# Tuning a nanobody against an MpsC domain protein, one mutation at a time

The surface this nanobody covers is mostly helical, with a hydrophobic patch of leucine, isoleucine and tyrosine side chains at its centre. An acidic cluster borders the patch on one side, and a loop carrying glutamate and lysines borders it on the other. The target is a Na+-translocating membrane potential-generating system MpsC domain-containing protein from Planococcaceae. All structures and outcomes here are computed rather than measured, so real binding may differ.

Target sequence: MSDLSQSSISFFIDEFFEKHFGEKPGKLSVISHSQSIVIHLEDFLLASEKILFKQGNSKQVLETRDFMIFTLKSEILQELEKITDLHFSELYADWNLEKGSGMLLAVTDSSQKADPLPWPSDVDEETVREIFLINSIYTEKKPDSIHYYWLNDQYLLIERSGILVDIEKELIKNGSEEQLRLAKRPMEHRIFKLFNIVGSLNRAVIELFADWDFHKDKGYHVLVLKQIE

Starting nanobody: EVQLVESGGRLVRTGGSLRLSCAASGFTSSIEIMGWFRQAPGKEREVVAAIVGSNDRPWHADFVKGRFTISRDNAKNTVYLQMNSLKPEDTAVYYCAAAAEDDDDDDGVYWGQGTQVTVSS

This is the structural model for those sequences.
Amino acid sequence: MSDLSQSSISFFIDEFFEKHFGEKPGKLSVISHSQSIVIHLEDFLLASEKILFKQGNSKQVLETRDFMIFTLKSEILQELEKITDLHFSELYADWNLEKGSGMLLAVTDSSQKADPLPWPSDVDEETVREIFLINSIYTEKKPDSIHYYWLNDQYLLIERSGILVDIEKELIKNGSEEQLRLAKRPMEHRIFKLFNIVGSLNRAVIELFADWDFHKDKGYHVLVLKQIE
Amino acid sequence: EVQLVESGGRLVRTGGSLRLSCAASGFTSSIEIMGWFRQAPGKEREVVAAIVGSNDRPWHADFVKGRFTISRDNAKNTVYLQMNSLKPEDTAVYYCAAAAEDDDDDDGVYWGQGTQVTVSS
């Protein structure tokens, strides 16, 4: 993806957030490789959202953000297609209210990813795989598949399938999809702990974002890994 | 039928030591991870230590580093948790858990019944 495309995406996303949320994010990063785009938002919370968060109303802020992105999905995906000439059929979002950061992830409908970038030389692939294996004990289900895609030197996209246990499938059938999403997101914080505890990485996890397509029994993580100074 | 059987939990004094064991049986696939988790009343279950992968790489949570050591015997179907310098905060039910390469089981994750460890002041 060209630098001009990334600049056009940045401009669009800034205008999108100002138009629909009343304020641009303080910092915006566009990261892409082959069939995926990650848009990393920083310092994006509105003053009203900060007040609600401070009052313990985090759930309301998250629900509203999720609903707005779901409702506006077509506007985002159509503009990304115009800019990149790639068809994106999936859009995911996650929000870290405490840090004031967030993510949009757009993915093409291709069932096969282009060749992944190589693992950074300072990141031990075996250690990362072990962390996700330990995490599967917490989730009480080993995923049917896990795939790792580096989008650049710092952003790791992880695609999982076959991740839902039976009670979660029943919640989805009964229309509790957003409540399940809100419950599962904090549980992914264990991955921060595991990365910090397993040691031997020259990296720290700066961001962890997670979202799901519950109907396809599929989930994504986006991790931002920064070298430890 | 897959079974994980823990043993060794008991009452010990602060500063004391205790060894937990977990014997696995009935697995038809290779076990990719075996580990110890704990749950104190009113708290979420948390990982304590694990043996991961075919190379038996040990992993320990920060809150037990230097005090607890996980090991596996040569048969690789029994893991141990040596617990030293015990603190009242270590009081919990300790569970053995394992994940194996998938066979016909949906989850591939198995838990033992738990063994109580109580550390008195």
């Amino acid at each position: 993806m060209s630098d001009l495309s990334q600049s056009s995406i940045s401009f669009f996303i800034d205008e999108f957030f100002e138009k629909h949320f009343g304020e641009k994010p303080g910092k915006l990063s566009v990261i892409s490789h082959s069939q995926s785009i990650v848009i990393h938002l920083e310092d994006f919370l509105l003053a009203s959202e900060k007040i609600l968060f401070k009052q313990g109303n985090s759930k309301q802020v998250l629900e509203t953000r999720d609903f707005m992105i779901f409702t506006l999905k077509s506007e985002i995906l159509q503009e990304l297609e115009k800019i990149t000439d790639l068809h994106f059929s999936e859009l995911y979002a996650d929000w870290n209210l405490e840090k004031g950061s967030g993510m949009l992830l757009a993915v093409t409908d291709s069932s096969q990813k282009a060749d992944p970038l190589p693992w950074p030389s300072d990141v031990d692939e075996e250690t990362v795989r072990e962390i996700f294996l330990i995490n599967s004990i917490y989730t009480e289900k080993k995923p049917d598949s896990i795939h790792y895609y580096w989008l650049n030197d710092q952003y790791l996209l992880i695609e999982r399938s076959g991740i839902l246990v039976d009670i979660e499938k029943e919640l989805i059938k009964n229309g509790s999809e957003e409540q399940l999403r809100l419950a599962k997101r904090p549980m992914e914080h264990r991955i921060f702990k595991l990365f910090n505890i397993v040691g031997s990485l020259n990296r720290a996890v700066i961001e962890l974002f997670a979202d799901w397509d519950f109907h396809k029994d599929k989930g994504y993580h986006v991790l931002v890994l920064k070298q430890i100074e | 039928e897959v079974q994980l059987v823990e043993s060794g939990g008991r009452l010990v004094r602060t500063g004391g030591s205790l060894r937990l064991s977990c014997a696995a049986s009935g697995f038809t696939s290779s076990i990719e991870i075996m580990g110890w988790f704990r749950q104190a009343p009113g708290k979420e279950r948390e990982v304590v230590a694990a043996i991961v992968g075919s190379n038996d790489r040990p992993w320990h949570a920060d809150f037990v580093k230097g005090r607890f050591t996980i090991s596996r015997d040569n048969a690789k179907n029994t893991v141990y948790l040596q617990m030293n310098s015990l603190k009242p905060e270590d009081t919990a039910v300790y569970y053995c858990a394992a994940a194996a390469e998938d066979d016909d089981d949906d989850d591939g994750v198995y838990w033992g019944q738990g063994t109580q460890v109580t550390v008195s002041s």

Numbering is sequential along each chain and follows no antibody scheme. Each trial mutates the baseline, meaning the best design so far.

At the start, the binder covers the target's Leu133, Ile134, Ile137 and Tyr138 with a mix of CDR and framework residues. Its CDR2 reaches the acidic cluster around target Asp124 and Glu130, while its CDR3 runs along the target loop from Glu140 to Lys142.

## Trial 1: E32W

With E32W in CDR1, predicted affinity falls. The binder's Glu32 rests against target Leu133 and forms a salt bridge with target Lys142, whereas the tryptophan variant cannot be placed with confidence. Glutamate plausibly suits this boundary because its methylene groups can meet the leucine while its carboxylate pairs with the lysine. Tryptophan is bulkier and uncharged. The starting design remains the baseline.

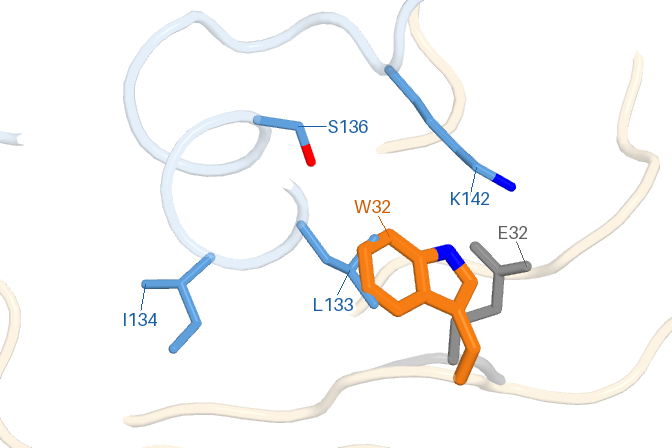
E32W laid onto the earlier design's pose, with the old side chain in gray, the new one in orange, and target Leu133, Ile134, Ser136 and Lys142 in blue. Throughout, dashed lines are the polar contacts of just the one model drawn; the text counts only contacts that most of the models share.

## Trial 2: D107M

D107M in CDR3 leaves predicted binding about the same. The binder's Asp107 lies against target Lys141 and shares a backbone-to-backbone hydrogen bond with target Lys142. Methionine gives these up for contact with target Glu140, and binder Ile33 loses touch with target Leu133. The gains and losses may roughly cancel, and the mutation is not kept.

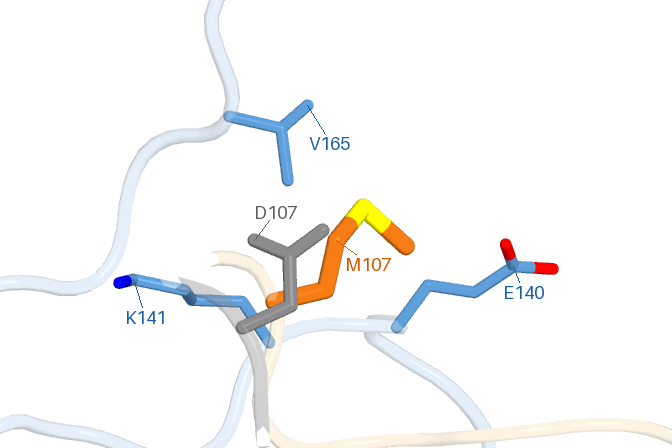
D107M beside target Glu140, Lys141 and Val165.

## Trial 3: N55Y

The CDR2 mutant N55Y is predicted to bind far worse. The binder's Asn55 only grazes target Glu126, so there is little direct contact to lose, yet the tyrosine variant has no reliable pose. An aromatic ring may be too large for this part of the loop. The baseline is unchanged.

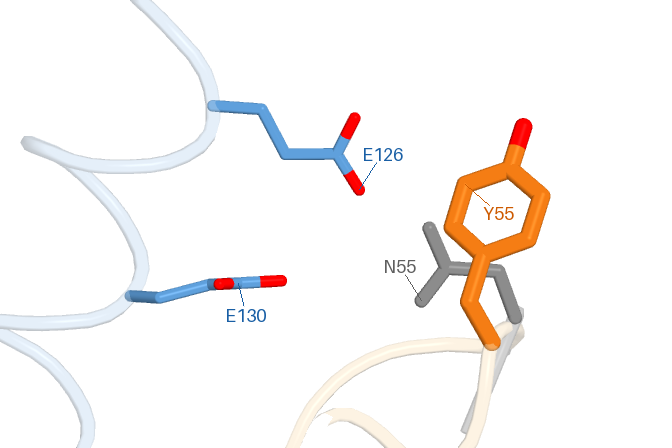
N55Y near target Glu126 and Glu130.

## Trial 4: D107E

Predicted affinity holds roughly steady with D107E. Like the aspartate, binder Glu107 touches target Lys141 and makes the backbone hydrogen bond with target Lys142. Elsewhere, binder Val52 and Asp62 lose their contacts with target Ile134 and Ile197, respectively. Lengthening the acid by one methylene finds no new partner, and Asp107 stays.

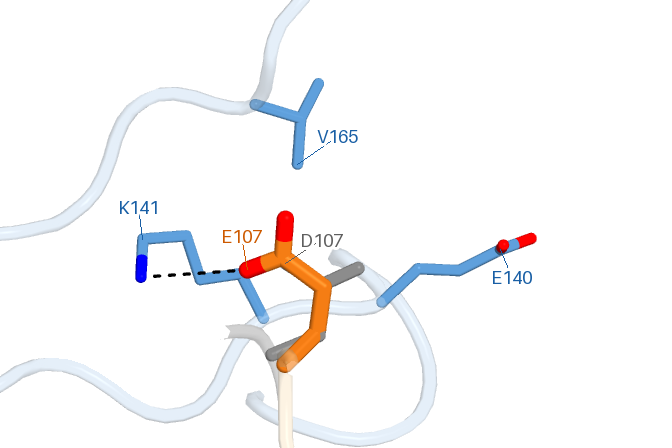
D107E with target Glu140, Lys141 and Val165.

## Trial 5: R57T

R57T in CDR2 makes predicted binding much weaker. The binder's Arg57 forms salt bridges with target Asp124 and Glu130 and a hydrogen bond with target Thr127. With threonine, no convincing complex emerges. A short, neutral side chain presumably can neither span this acidic cluster nor offset its charge, so the mutation is dropped.

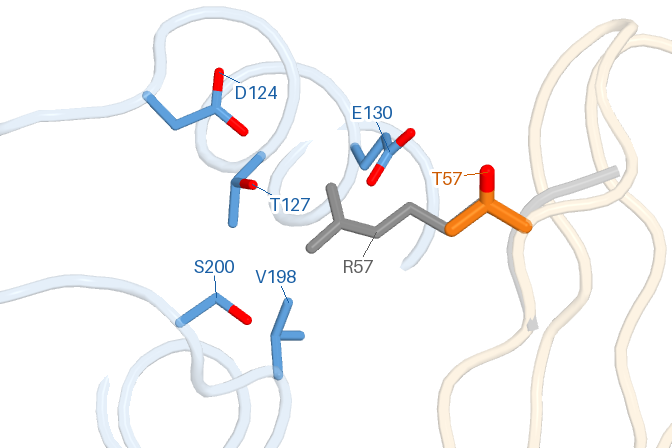
R57T laid onto the earlier pose, with target Asp124, Thr127, Glu130, Val198 and Ser200.

## Trial 6: N55S

Predicted affinity rises with N55S, which joins the baseline. Binder Ser55 brushes target Glu126 just as the asparagine does, while binder Ile33 loses contact with target Ile137 and binder Val52 with target Ile134. These contacts do not explain the gain. One possibility, consistent with the tyrosine result, is that a smaller residue fits CDR2 more comfortably.

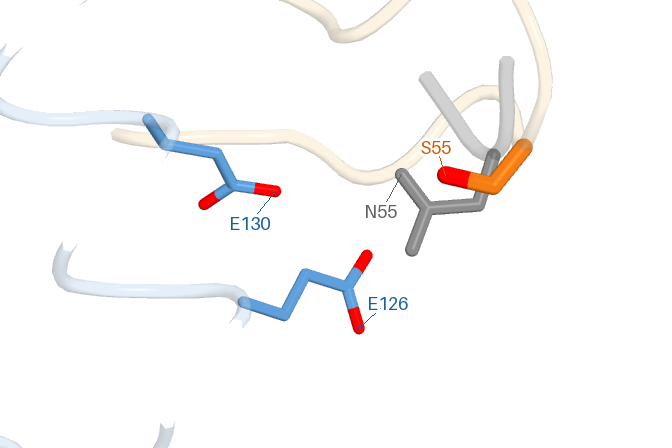
N55S next to target Glu126 and Glu130.

## Trial 7: D106P

D106P in CDR3 is computed to be unfavorable. The binder's Asp106 has no consistent contact with the target, and proline actually adds a backbone hydrogen bond to target Lys141, so the contacts give no reason for the loss. Proline's ring may restrict the shapes CDR3 can adopt, or the missing charge may matter indirectly. Asp106 is retained.

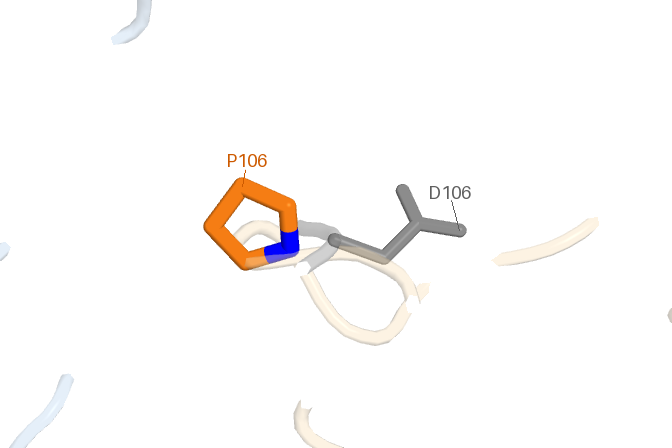
D106P, with no target residue close enough to be drawn.

## Trial 8: R57N

With R57N, predicted affinity decreases sharply. In the current baseline, binder Arg57 pairs with the target's Asp124, Glu126 and Glu130, lies against those glutamates, and hydrogen-bonds to Thr127. The variant docks differently, leaving Asn57 in faint contact with target Ile137. Asparagine can donate hydrogen bonds, but that seems insufficient without arginine's reach and charge. The baseline keeps Arg57.

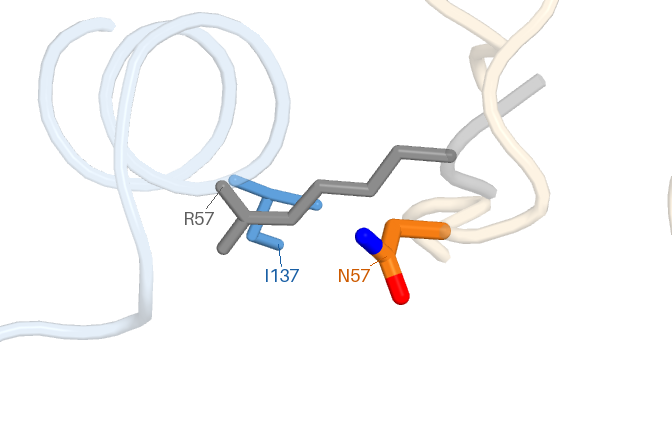
R57N with the old binder laid onto the new pose, beside target Ile137.

## Trial 9: S55M

S55M is predicted to bind far worse than the baseline. Binder Ser55 makes only glancing contact with target Glu126, and the methionine variant's position on the target is uncertain. Flexible methionine and aromatic tyrosine both fare badly here, which suggests that bulk or added hydrophobicity is unwelcome beside the acidic cluster. Serine stays.

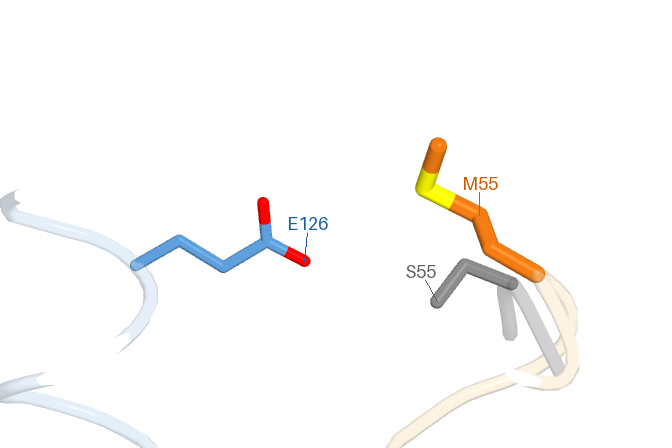
S55M laid onto the earlier pose, near target Glu126.

## Trial 10: D107R

Predicted binding is stronger with D107R, and it is carried forward alongside N55S. Binder Arg107 preserves the contact with target Lys141 and the backbone hydrogen bond with target Lys142. It also reaches target Val165 and Glu140, forming a salt bridge with the latter. Binder Arg57 loses its packing against target Glu130 but keeps the salt bridge.

At position 107, methionine reaches Glu140 but loses the backbone bond, and glutamate keeps the bond but gains nothing. Arginine may do better because it combines the two while bringing a complementary charge.

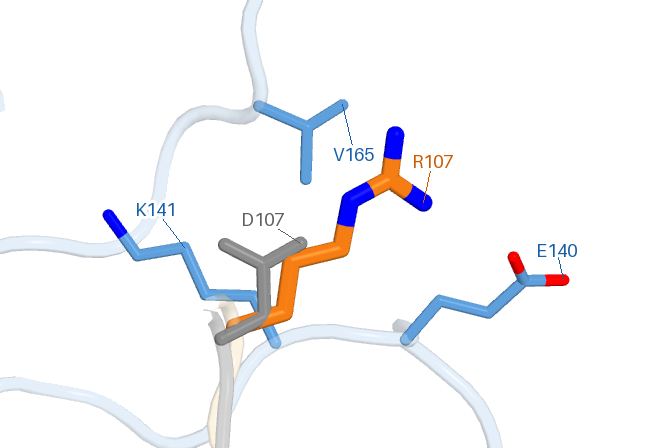
D107R alongside target Glu140, Lys141 and Val165.

## Trial 11: W59N

W59N in CDR2 is computed to be roughly neutral. The binder's Trp59 sits against target Ile134 and Val198. Asparagine loses Ile134, keeps Val198 and adds a hydrogen bond to target Glu130, while binder Val47 picks up target Ile197. These new interactions may compensate for the missing ring. With no clear gain, Trp59 remains.

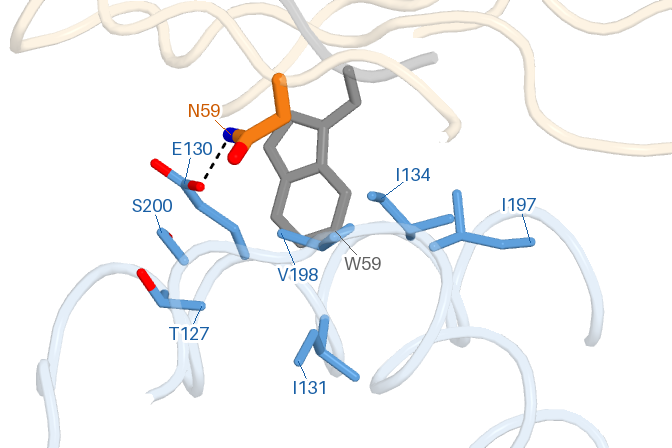
W59N among target residues including Glu130, Ile134, Ile197 and Val198.

## Trial 12: A99W

Predicted affinity falls steeply with A99W in CDR3. The binder's Ala99 just skims target Leu133 and Ile137, whereas tryptophan presses against target Glu140, Lys141 and Lys142. Binder Ile33 gains contact with target Ile137, and binder Ser55 gains a hydrogen bond to target Glu130.

The rest of CDR3 pays for this, as Ala97, Arg107 and Val109 lose their contacts with target Ile137, Val165 and Lys141, respectively. The large ring probably displaces neighbours that are already well seated. The mutation is discarded.

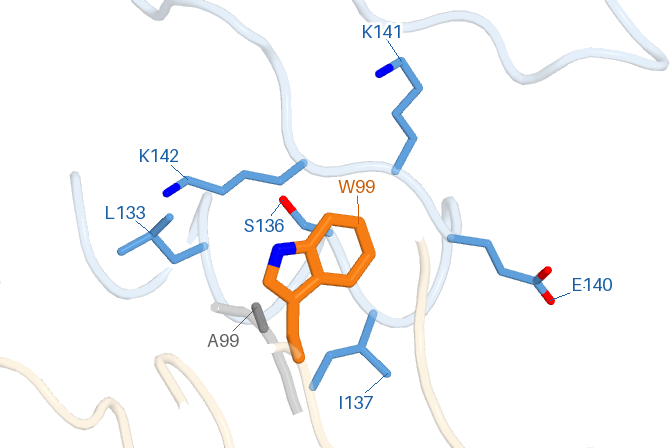
A99W with target Leu133, Ser136, Ile137, Glu140, Lys141 and Lys142.

## Trial 13: I33D

I33D in CDR1 is computed to be strongly unfavorable. Binder Ile33 nestles against target Leu133 and Ile134, and the aspartate variant yields no trustworthy pose. The likely cost is both the lost hydrophobic packing and the removal of water from a carboxylate facing nonpolar side chains. The baseline keeps Ile33.

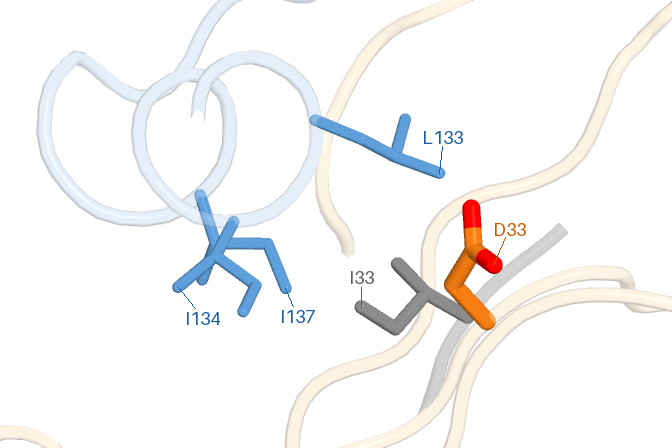
I33D laid onto the earlier pose, facing target Leu133, Ile134 and Ile137.

## Trial 14: R57L

The R57L variant is predicted to bind much worse and is set aside. Leucine cannot reproduce binder Arg57's salt bridges with target Asp124 and Glu130 or its hydrogen bond with target Thr127, and the complex is no longer confidently modelled. A hydrophobic replacement thus fails as the polar ones do, pointing to a need for length and positive charge.

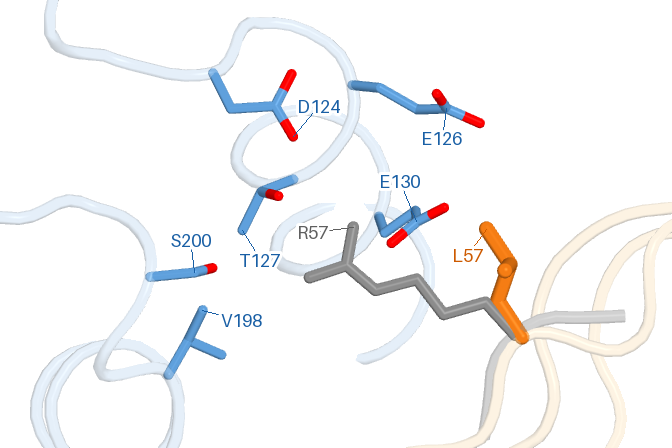
R57L laid onto the earlier pose, with target residues including Asp124, Glu126, Thr127 and Glu130.

## Trial 15: V52G

With V52G in CDR2, predicted affinity increases, and the mutation enters the baseline. Binder Val52 leans on target Glu130, which glycine hardly reaches. In exchange, binder Ser55 gains a hydrogen bond to Glu130, and binder Ala99 settles against target Ile137. Removing a branched, nonpolar side chain may let the serine approach the carboxylate, and glycine's backbone freedom could also help.

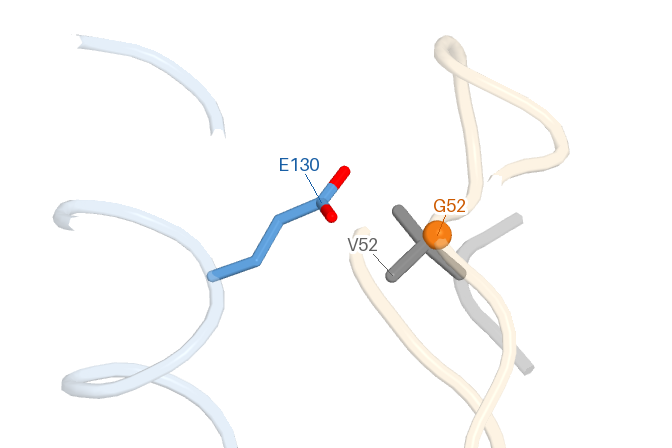
V52G beside target Glu130.

## The final design: V52G, N55S and D107R

The best design overall carries V52G, N55S and D107R. It is predicted to bind far better than the starting nanobody, and its interface is modelled with confidence.

Final nanobody: EVQLVESGGRLVRTGGSLRLSCAASGFTSSIEIMGWFRQAPGKEREVVAAIGGSSDRPWHADFVKGRFTISRDNAKNTVYLQMNSLKPEDTAVYYCAAAAEDDDDDRGVYWGQGTQVTVSS

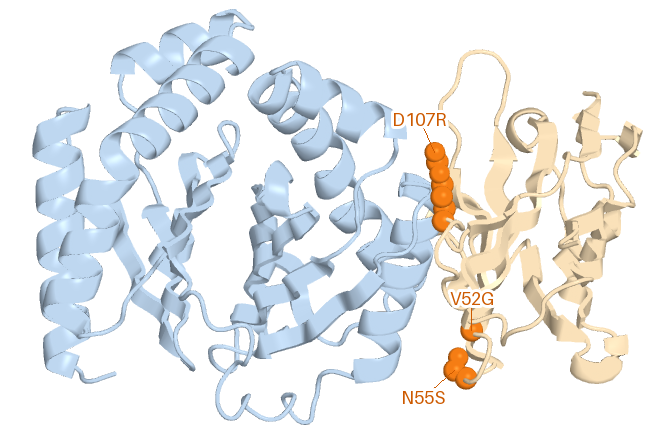
The whole final complex, with the target in pale blue, the binder in pale orange, and the side chains that differ from the start as orange spheres.

## What this target wants from a binder

At the target's acidic cluster, the predictions favor arginine at binder position 57, reaching Asp124, Thr127 and Glu130. Nearby they favor small residues, with glycine at binder position 52 and serine at 55.

Over the hydrophobic patch, they favor a nonpolar side chain such as isoleucine at binder position 33 and a small one such as alanine at 99. Binder Phe37, Val47, Ala97, Val109 and Trp111 also cover the target's Ile137 and Tyr138 region, though none is tested by mutation. Binder position 59 accepts tryptophan or asparagine about equally.

Along the charged loop, the predictions favor binder Glu32 opposite target Lys142, and binder Arg107 lying across target Glu140, Lys141 and Val165 with its backbone bonded to Lys142. In the final model, the salt bridge to Glu140 comes from the binder's framework Arg45, so Arg107's value may lie in its reach as much as its charge.

On the binder, the predictions argue against neutral replacements for Arg57, bulky residues at 55 or 99, an acid at 33, tryptophan at 32 and proline at 106. Added contacts at a mutated residue do not guarantee stronger predicted binding, so check what happens to its neighbours too.